Engineer: The target is 3-hydroxyacyl-[acyl-carrier-protein] dehydratase FabZ from Planctomycetota.

Target sequence: MKYSQLDRILDLEPGERLVAERTLQPDEDYLRDHFPRFPVMPGVMMLETLTQAATWMIHAGDDFASPLLLVHEVRNVKFGDFLAPHQTLQVSATKMKEVDGIITVKGEASKAGRTTVSARILLRRDQYQVEDGGLRNAEIRRRTKKKFTELFGDILSPTTKST

Starting minibinder: LKKKISQEQAIKVMLKVLEKNKDKISEDSVEYVKENLYNIKGDESVKDEITDFIEVFAQLGIDIGEDVEKEIEKQ

The predicted pose of the binder on its target:
């Protein structure tokens, strides 16, 4: 993920559910053209927010063991409302099932309890196929886990459990 | 179809179409659109303003183009 679409994670059940926030900043570049007289978050950006939430949820559940999570398909996209500058999405991802290596995640974002976008996001795990004793895949795992901590803090640490 | 209207007429059209469709979006989104309509300057392109208005709703799968044309004809 090049640019994070999640500002912070509010709740995380690794591999099962993630809840996060995303606030639309008035100076985001694409708002100049979408739309000059009515700036609102584009639908593709709302979907990217759901996709990132789904991806981080599954990575956390796997302890980042799969260096790649690929979007297999996005289904049942529904847009229900605008998001204006300074407004905040509450974003959720919930794992629904996993069949034949395809993980189905329900993604939903809302503002003030009203859904702005929902979709089913189908993910599959993958890794690099190189003969290096697993070195490349292990390095990607390390970098991805580091990036998660940089973005959201050390929220997967065992110290949150009981000591 | 190609009836020319003033900026003031265009704002009236868009407000009427917004009212017809207010149940399809949140109240705060309705108010956001109204605020932008009231802040439209008199030297802006009427056609571009109406196009943006239609496209904002089109993002949600709400086709208001026919309603806009009908309200323009009433001006």
């Amino acid at each position: 993920m090049k640019y994070s679409q999640l500002d912070r994670i509010l709740d995380l059940e690794p591999g099962e559910r993630l809840v996060a926030e995303r606030t639309l900043q008035p100076d985001e570049d694409y708002l100049r053209d979408h739309f000059p007289r009515f700036p609102v978050m584009p639908g593709v950006m709302m979907l990217e927010t759901l996709t990132q939430a789904a991806t981080w949820m599954i990575h956390a559940g796997d302890d980042f063991a799969s260096p790649l999570l690929l979007v297999h398909e996005v289904r049942n996209v529904k847009f229900g409302d605008f998001l204006a500058p300074h407004q905040t999405l509450q974003v959720s991802a919930t794992k629904m099932k996993e069949v034949d290596g395809i993980i189905t995640v329900k993604g939903e974002a809302s503002k003030a309890g009203r859904t702005t976008v929902s979709a089913r996001i189908l993910l599959r795990r993958d890794q690099y196929q190189v003969e290096d004793g697993g070195l490349r895949n292990a390095e990607i795992r390390r970098r991805t886990k580091k990036k998660f901590t940089e973005l959201f803090g050390d929220i997967l640490s065992p110290t949150t459990k009981s000591t | 179809l190609k009836k020319k209207i003033s900026q003031e007429q265009a704002i009236k059209v868009m407000l009427k179409v917004l009212e017809k469709n207010k149940d399809k979006i949140s109240e705060d989104s309705v108010e956001y659109v109204k605020e932008n309509l009231y802040n439209i300057k008199g030297d802006e392109s009427v056609k571009d303003e109406i196009t943006d208005f239609i496209e904002v709703f089109a993002q949600l799968g709400i086709d208001i183009g026919e309603d806009v044309e009908k309200e323009i004809e009433k001006q």

Analyst: All structures and binding effects here are computed, not measured.

Engineer: The first mutant of the binder is S26K+S45I+L60V. S26 hydrogen-bonds to target D81 through both side chain and backbone, S45 grazes target R37, and L60 rests against target F79, D81 and F82. What happens?

Analyst: Binding is predicted to be greatly impaired. I45 meets target R37 and V60 keeps the leucine's neighbours, but K26 retains only the backbone bond to D81. Losing the serine hydroxyl may matter, though the swaps cannot be judged separately.

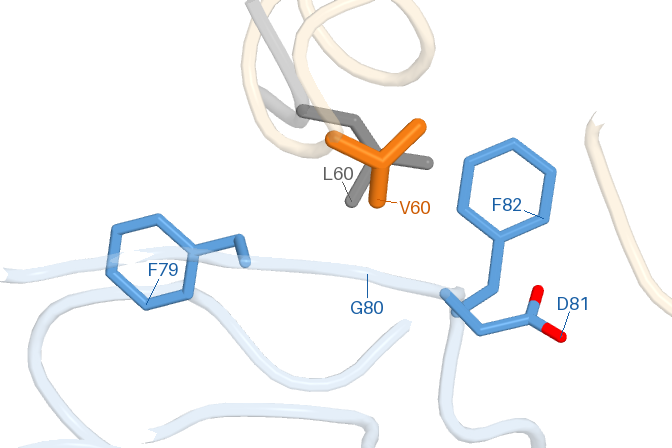
L60V beside target F79, G80, D81 and F82, with the old side chain gray, the new one orange and target residues blue. Throughout, dashed lines are the polar contacts of just the one model drawn; the text follows the consensus of the predictions, so the two can differ.

Engineer: What about D52H+E55S+L60E? D52 forms a salt bridge with target R37 and touches target F35 and F38. E55 also lies against F35, and L60 sits by target F82.

Analyst: This is predicted to impair binding severely, leaving no reliable bound structure. Removing a salt-bridging acid and putting a charge among aromatic rings are both plausible causes.

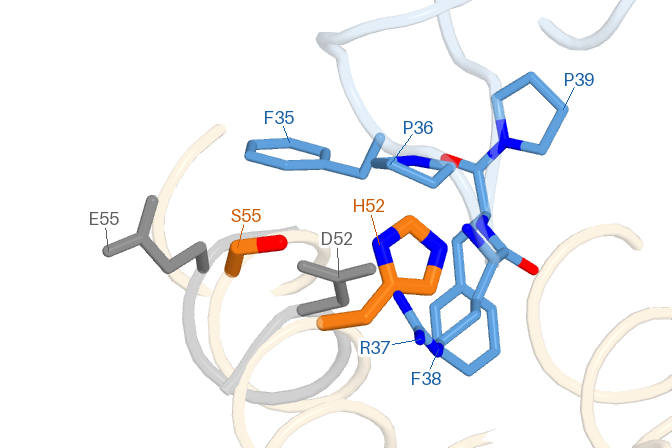
D52H+E55S overlaid on the earlier design's pose, near target F35, R37 and F38.

Engineer: Next is D23L+D52E+F57L. D23 brushes target R114, D52 pairs with target R37, and F57 leans on target F82.

Analyst: Predicted binding is essentially unchanged, so the starting design stays. The longer E52 keeps the salt bridge and also reaches R37's backbone and target P36, without a net gain. L57 still meets F82, and L23 remains peripheral.

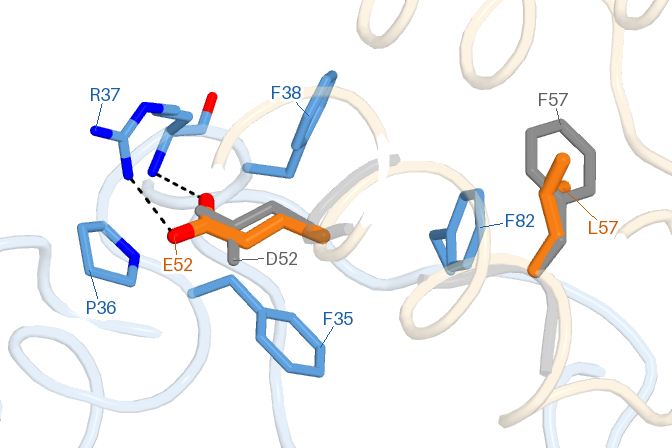
D52E+F57L with target F35, P36, R37, F38 and F82.

Engineer: And L37H+Q59N? Binder L37 touches target F38. Q59 hydrogen-bonds to target H34 and the backbone of target M41, alongside P42 and G43.

Analyst: The pair is predicted to impair binding sharply. N59 keeps H34 but loses M41, probably because it is one carbon shorter. H37 stays against F38, though binder V33 loses touch with that ring.

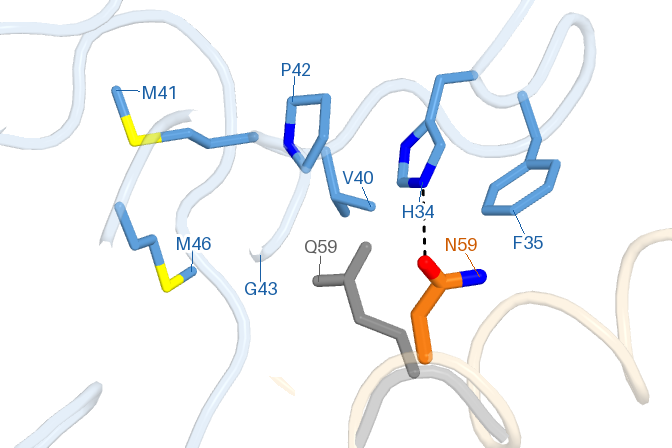
Q59N with target H34, F35, M41, P42 and G43.

Engineer: Consider D28K+E44D. D28 has a salt bridge to target K111 and a hydrogen bond to target Q87, but lies near the like-charged target D81. E44 pairs with target R37.

Analyst: Little changes in predicted binding. D44 preserves the R37 bridge, while K28 only skims Q87. Relief from repulsion by D81 may offset the lost bonds.

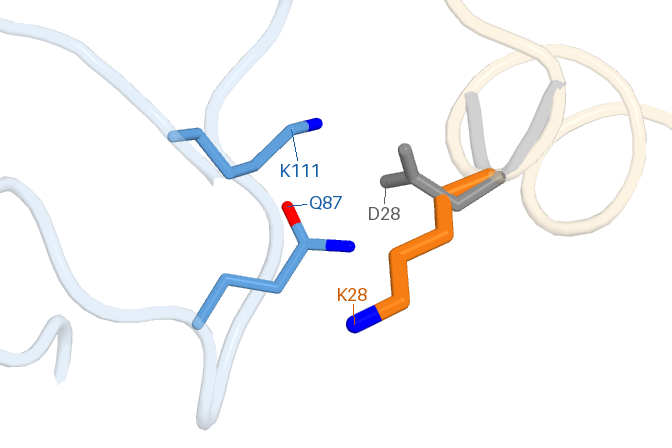
D28K beside target Q87 and K111.

Engineer: What if those same acids, the partners of target K111 and R37, become D28H+E44H?

Analyst: That is predicted to impair binding. H28 hardly reaches the target, H44 holds R37 by a hydrogen bond without a salt bridge, and binder I25 slips off target F82. Giving up both charge pairs may cost more than giving up one.

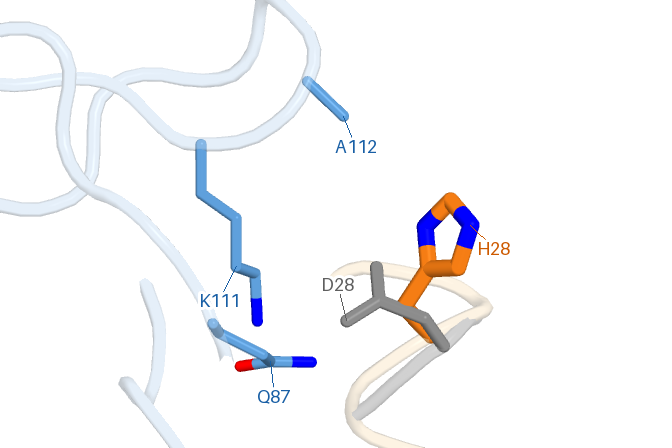
D28H with target Q87, K111 and A112.

Engineer: Now S26Y+Y32F+E55V. S26 bonds to target D81, and E55 touches target F35. Y32 hydrogen-bonds to the backbone of target P39 and rests on target A84 and P85.

Analyst: A large impairment of binding is predicted. F32 lacks the hydroxyl but gains contact with target V40, and V55 keeps F35. Y26 makes neither bond to D81, and nearby binder K24, I25 and S29 all lose contacts, suggesting that the bulky ring displaces the loop.

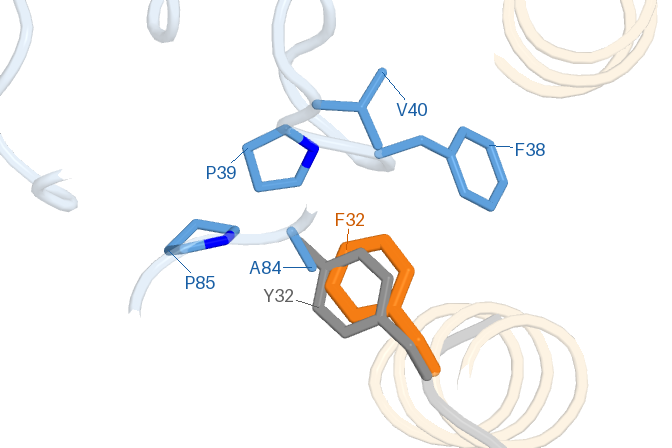
Y32F among target P39, V40, A84 and P85.

Engineer: How does V56T+L60E fare? V56 nestles among target F35, F38 and F82, and L60 adjoins target F79, D81 and F82.

Analyst: It is predicted to impair binding heavily, and no dependable docking emerges. Both swaps add polarity to a greasy patch, and E60 would also face the negative D81. Both mutants containing L60E lose their placement, which casts suspicion on it without isolating it.

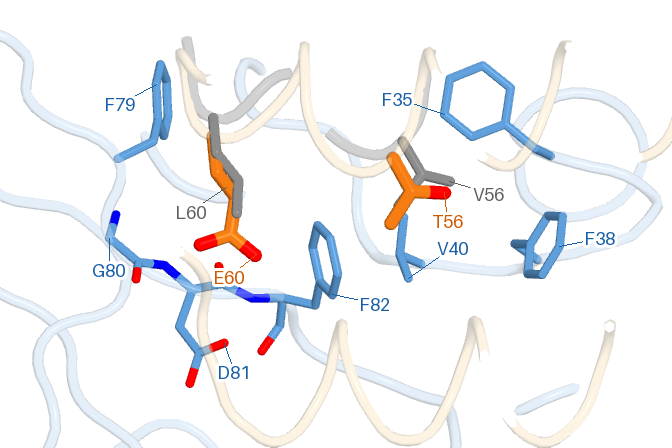
V56T+L60E superimposed on the earlier design's pose, near target F35, F38, F79, D81 and F82.

Engineer: Then comes N36Q+D52E. N36 touches target F38, and D52 bridges to target R37.

Analyst: Together they are predicted to improve binding, and this becomes the best design so far. Q36 stays on F38, while E52 grips both the side chain and backbone of R37 and spans target F35 to F38. That reach may help, but D52E brought no net gain with its earlier partners, so neither swap earns sole credit.

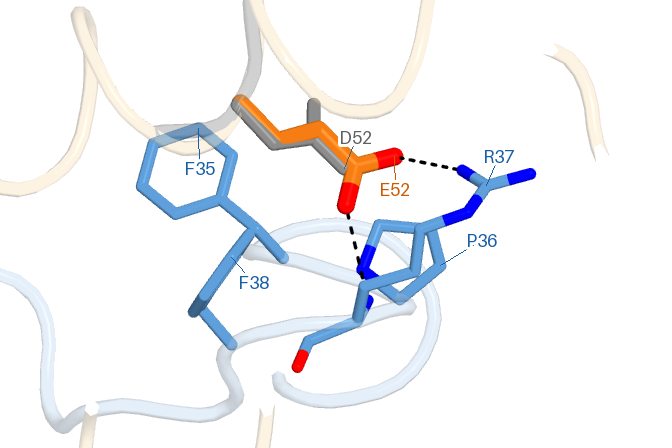
D52E against target F35, P36, R37 and F38.

Engineer: On that new base, what about K12R+E55D+I72V? K12 and I72 have no lasting contact with the target, and E55 lies against target F35.

Analyst: Predicted binding holds steady, and the swaps are not kept. D55 still touches F35, and the other two remain off the interface, as one might expect of such conservative changes.

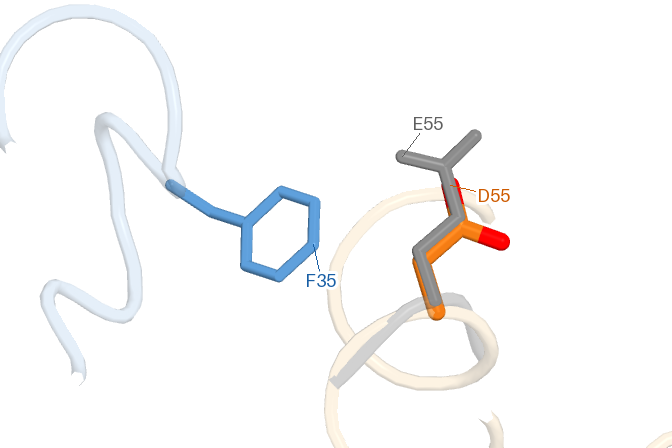
E55D next to target F35.

Engineer: Take S26N+L60M. S26 bonds to target D81, and L60 lies against target F79, D81 and F82.

Analyst: These are predicted to impair binding. N26 trades the side-chain bond to D81 for one to the backbone of target K111, and M60 loses F79. Binder I25 also leaves F82, and D28 loses its bond to target Q87. The original residues seem to fit this region more closely.

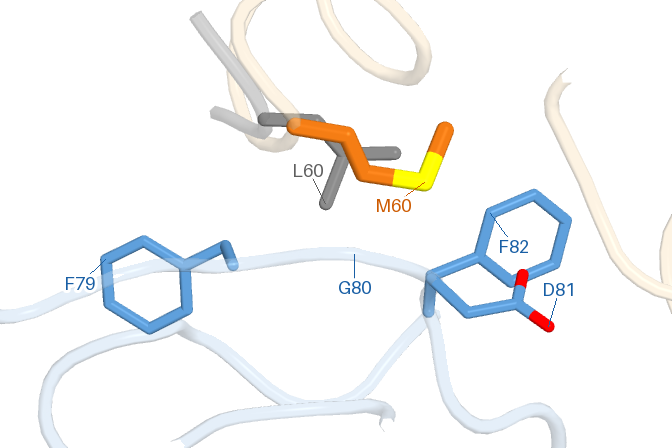
L60M with target F79, G80, D81 and F82.

Engineer: And I25Y+E55Q+F57V? I25 and F57 both touch target F82, while E55 touches target F35.

Analyst: Binding is predicted to be badly impaired, with no trustworthy model of the complex. Enlarging one neighbour of F82 while shrinking another may spoil the fit around its ring.

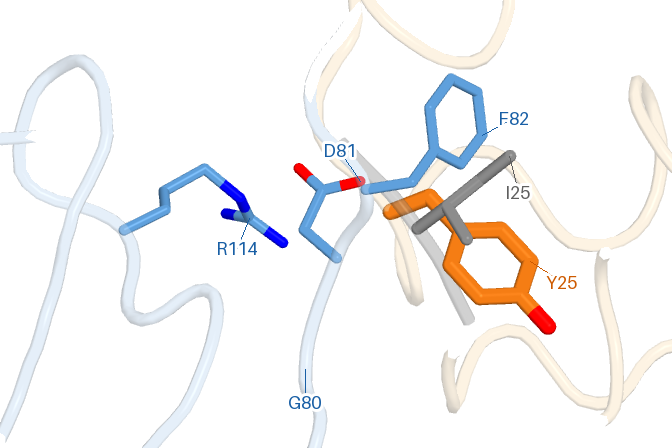
I25Y near target G80, D81, F82 and R114.

Engineer: Next, D48S+E52I+Q59R. D48 grazes target R37, and E52 grips it. Q59 hydrogen-bonds to target H34 and the backbones of target M41 and G43.

Analyst: The combination is predicted to impair binding greatly. S48 stays marginal, I52 keeps only target F38, and R59 merely lies against target F35. Binder E49 picks up a salt bridge to R37, but that apparently cannot replace the polar anchors lost at 52 and 59.

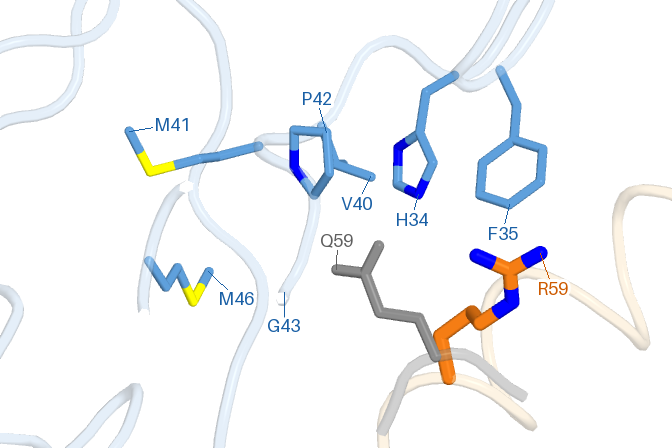
Q59R with target H34, F35, M41, P42 and G43.

Engineer: What of V33M+E49I+A58G? V33 touches target F38 and F82, E49 lies along target R37, and A58 makes no persistent contact.

Analyst: This mutant is predicted to improve binding and takes over as the best design so far. M33 meets the same rings, I49 adds F38 while keeping R37, and binder V56 now reaches target V40. G58 stays out of contact. Fuller hydrophobic cover of F38 is a plausible reason, though no swap is isolated.

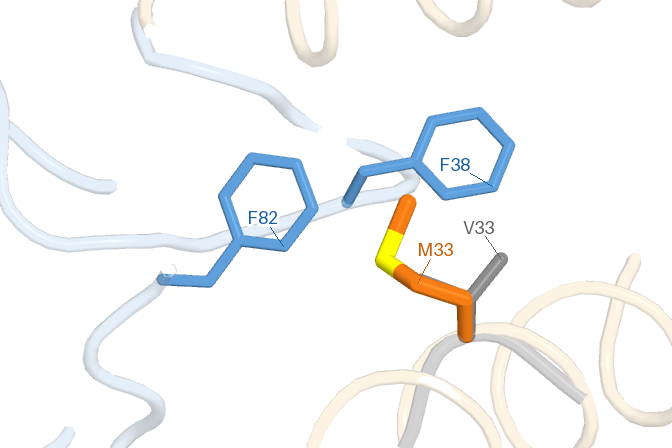
V33M beside target F38 and F82.

Engineer: From there, consider K24M+S26P+Y32H. K24's backbone bonds to target R114, S26 bonds to target D81, and Y32 bonds to target P39 while resting on A84 and P85.

Analyst: The prediction is impaired binding. M24 leaves R114, and H32 keeps only A84. Proline has neither a backbone NH nor a hydroxyl to offer D81, which may unsettle the loop. Binder I25 also loses target F82, and D28 exchanges target Q87 and K111 for R114.

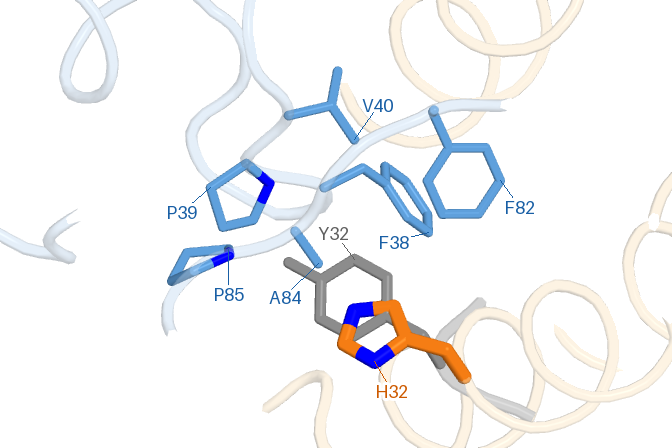
Y32H near target P39, A84 and P85.

Engineer: How about Y32F+E55G+V56G? Y32 has that bond to target P39, E55 touches target F35, and V56 contacts target F35, F38, V40 and F82.

Analyst: Predicted binding is about the same, so nothing is carried forward. F32 loses the hydrogen bond but lies against P39, V40, A84 and P85, while the glycines scarcely reach the target. The tyrosine hydroxyl looks dispensable here. The contacts do not explain why removing V56's side chain is tolerated.

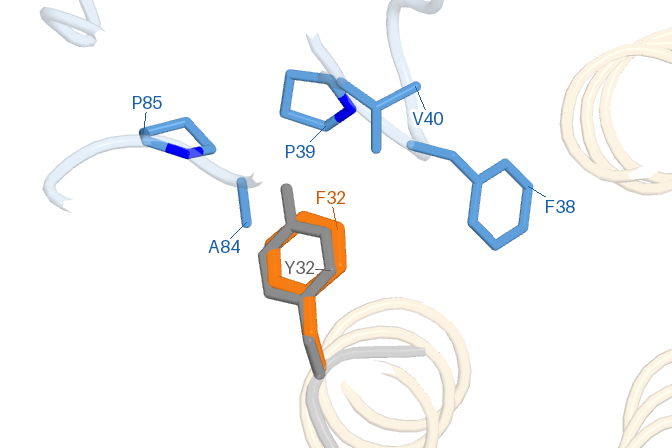
Y32F with target P39, V40, A84 and P85.

Engineer: Now E44S+I49Q+F57Q. E44 forms a salt bridge with target R37, I49 touches R37 and target F38, and F57 meets target F82.

Analyst: No real shift in binding is predicted, and the best design so far stands. S44 hydrogen-bonds to R37, Q49 keeps R37 but loses F38, and Q57 still meets F82. These positions seem tolerant, perhaps because E52 still supplies an acid for R37.

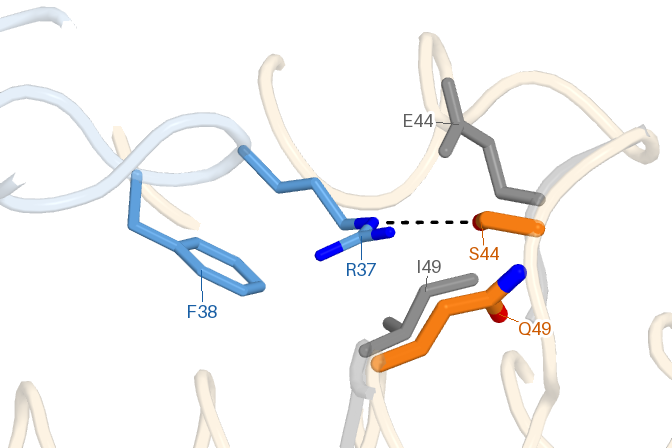
I49Q+E44S beside target R37 and F38.

Engineer: What does Q36Y+I49V do? Both old residues touch target F38, and I49 also touches target R37.

Analyst: It is predicted to impair binding substantially, although Y36 spreads across target R37, F38 and P39. V49 loses F38, and binder V56 loses target V40. Since Q49 gave up F38 in a mutant with no net penalty, the bulky tyrosine is the likelier suspect.

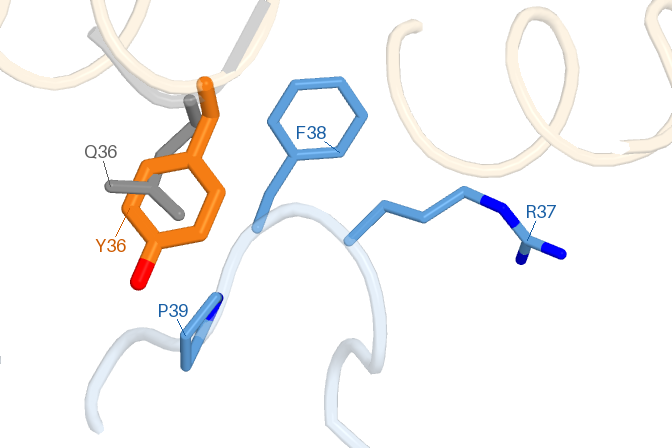
Q36Y against target R37, F38 and P39.

Engineer: And K24H+E52Q+Q59N? K24's backbone bonds to target R114, E52 pairs with target R37, and Q59 bonds to target H34, M41 and G43.

Analyst: Here the swaps are predicted to impair binding. H24 loses its bond, Q52 keeps the bond to R37's backbone but no salt bridge, and N59 holds only H34. New bonds to R37 from binder Q36 and N39 apparently do not make up for the lost charge and reach.

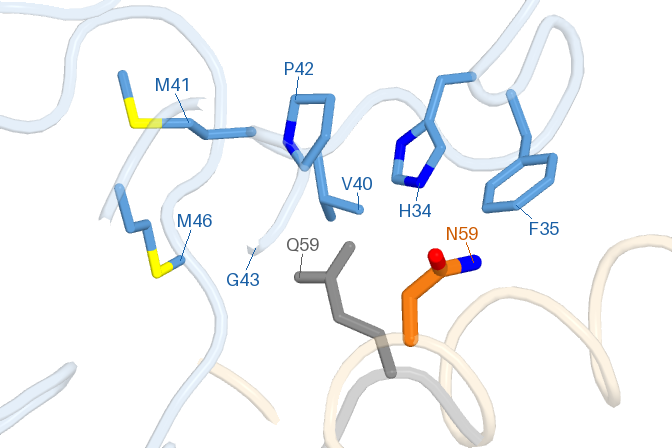
Q59N near target H34, M41, P42 and G43.

Engineer: Which design comes out best overall?

Analyst: The one carrying V33M+N36Q+E49I+D52E+A58G. It is predicted to bind far better than the start, with a confidently modelled interface.

Final sequence: LKKKISQEQAIKVMLKVLEKNKDKISEDSVEYMKEQLYNIKGDESVKDIITEFIEVFGQLGIDIGEDVEKEIEKQ

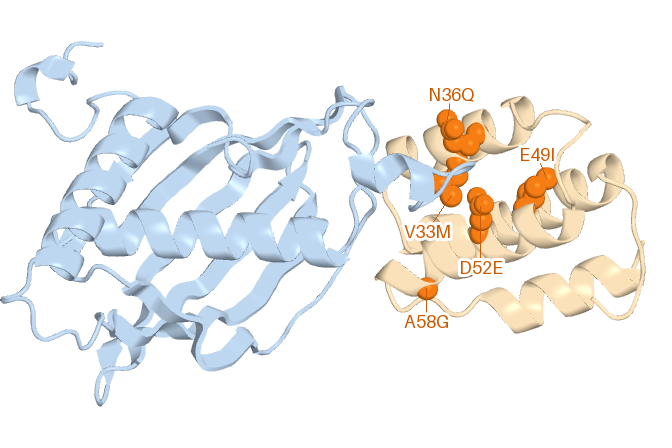
The final complex, with the target pale blue, the binder pale orange and side chains that differ from the start as orange spheres.

Engineer: So what does this target want from a binder?

Analyst: The predictions favor a largely nonpolar surface over target F35, F38 and F82, supplied here by binder I25, M33, L37, I49, F53, V56 and L60. Around it, they favor a small serine at binder 26 for target D81, an acid at 52 for target R37, preferably glutamate, and a glutamine at 59 long enough to join target H34 to the backbone of M41 and G43. Binder 32 suits tyrosine or phenylalanine against target A84 and P85, while 28, 44, 55 and 57 each accept some substitutions.

They disfavor tyrosine at binder 25, 26 or 36, proline at 26, a neutral residue at 52, a shorter or charged one at 59, and replacing L60, especially with an acid. Because every swap comes with others, these preferences are inferred from combinations.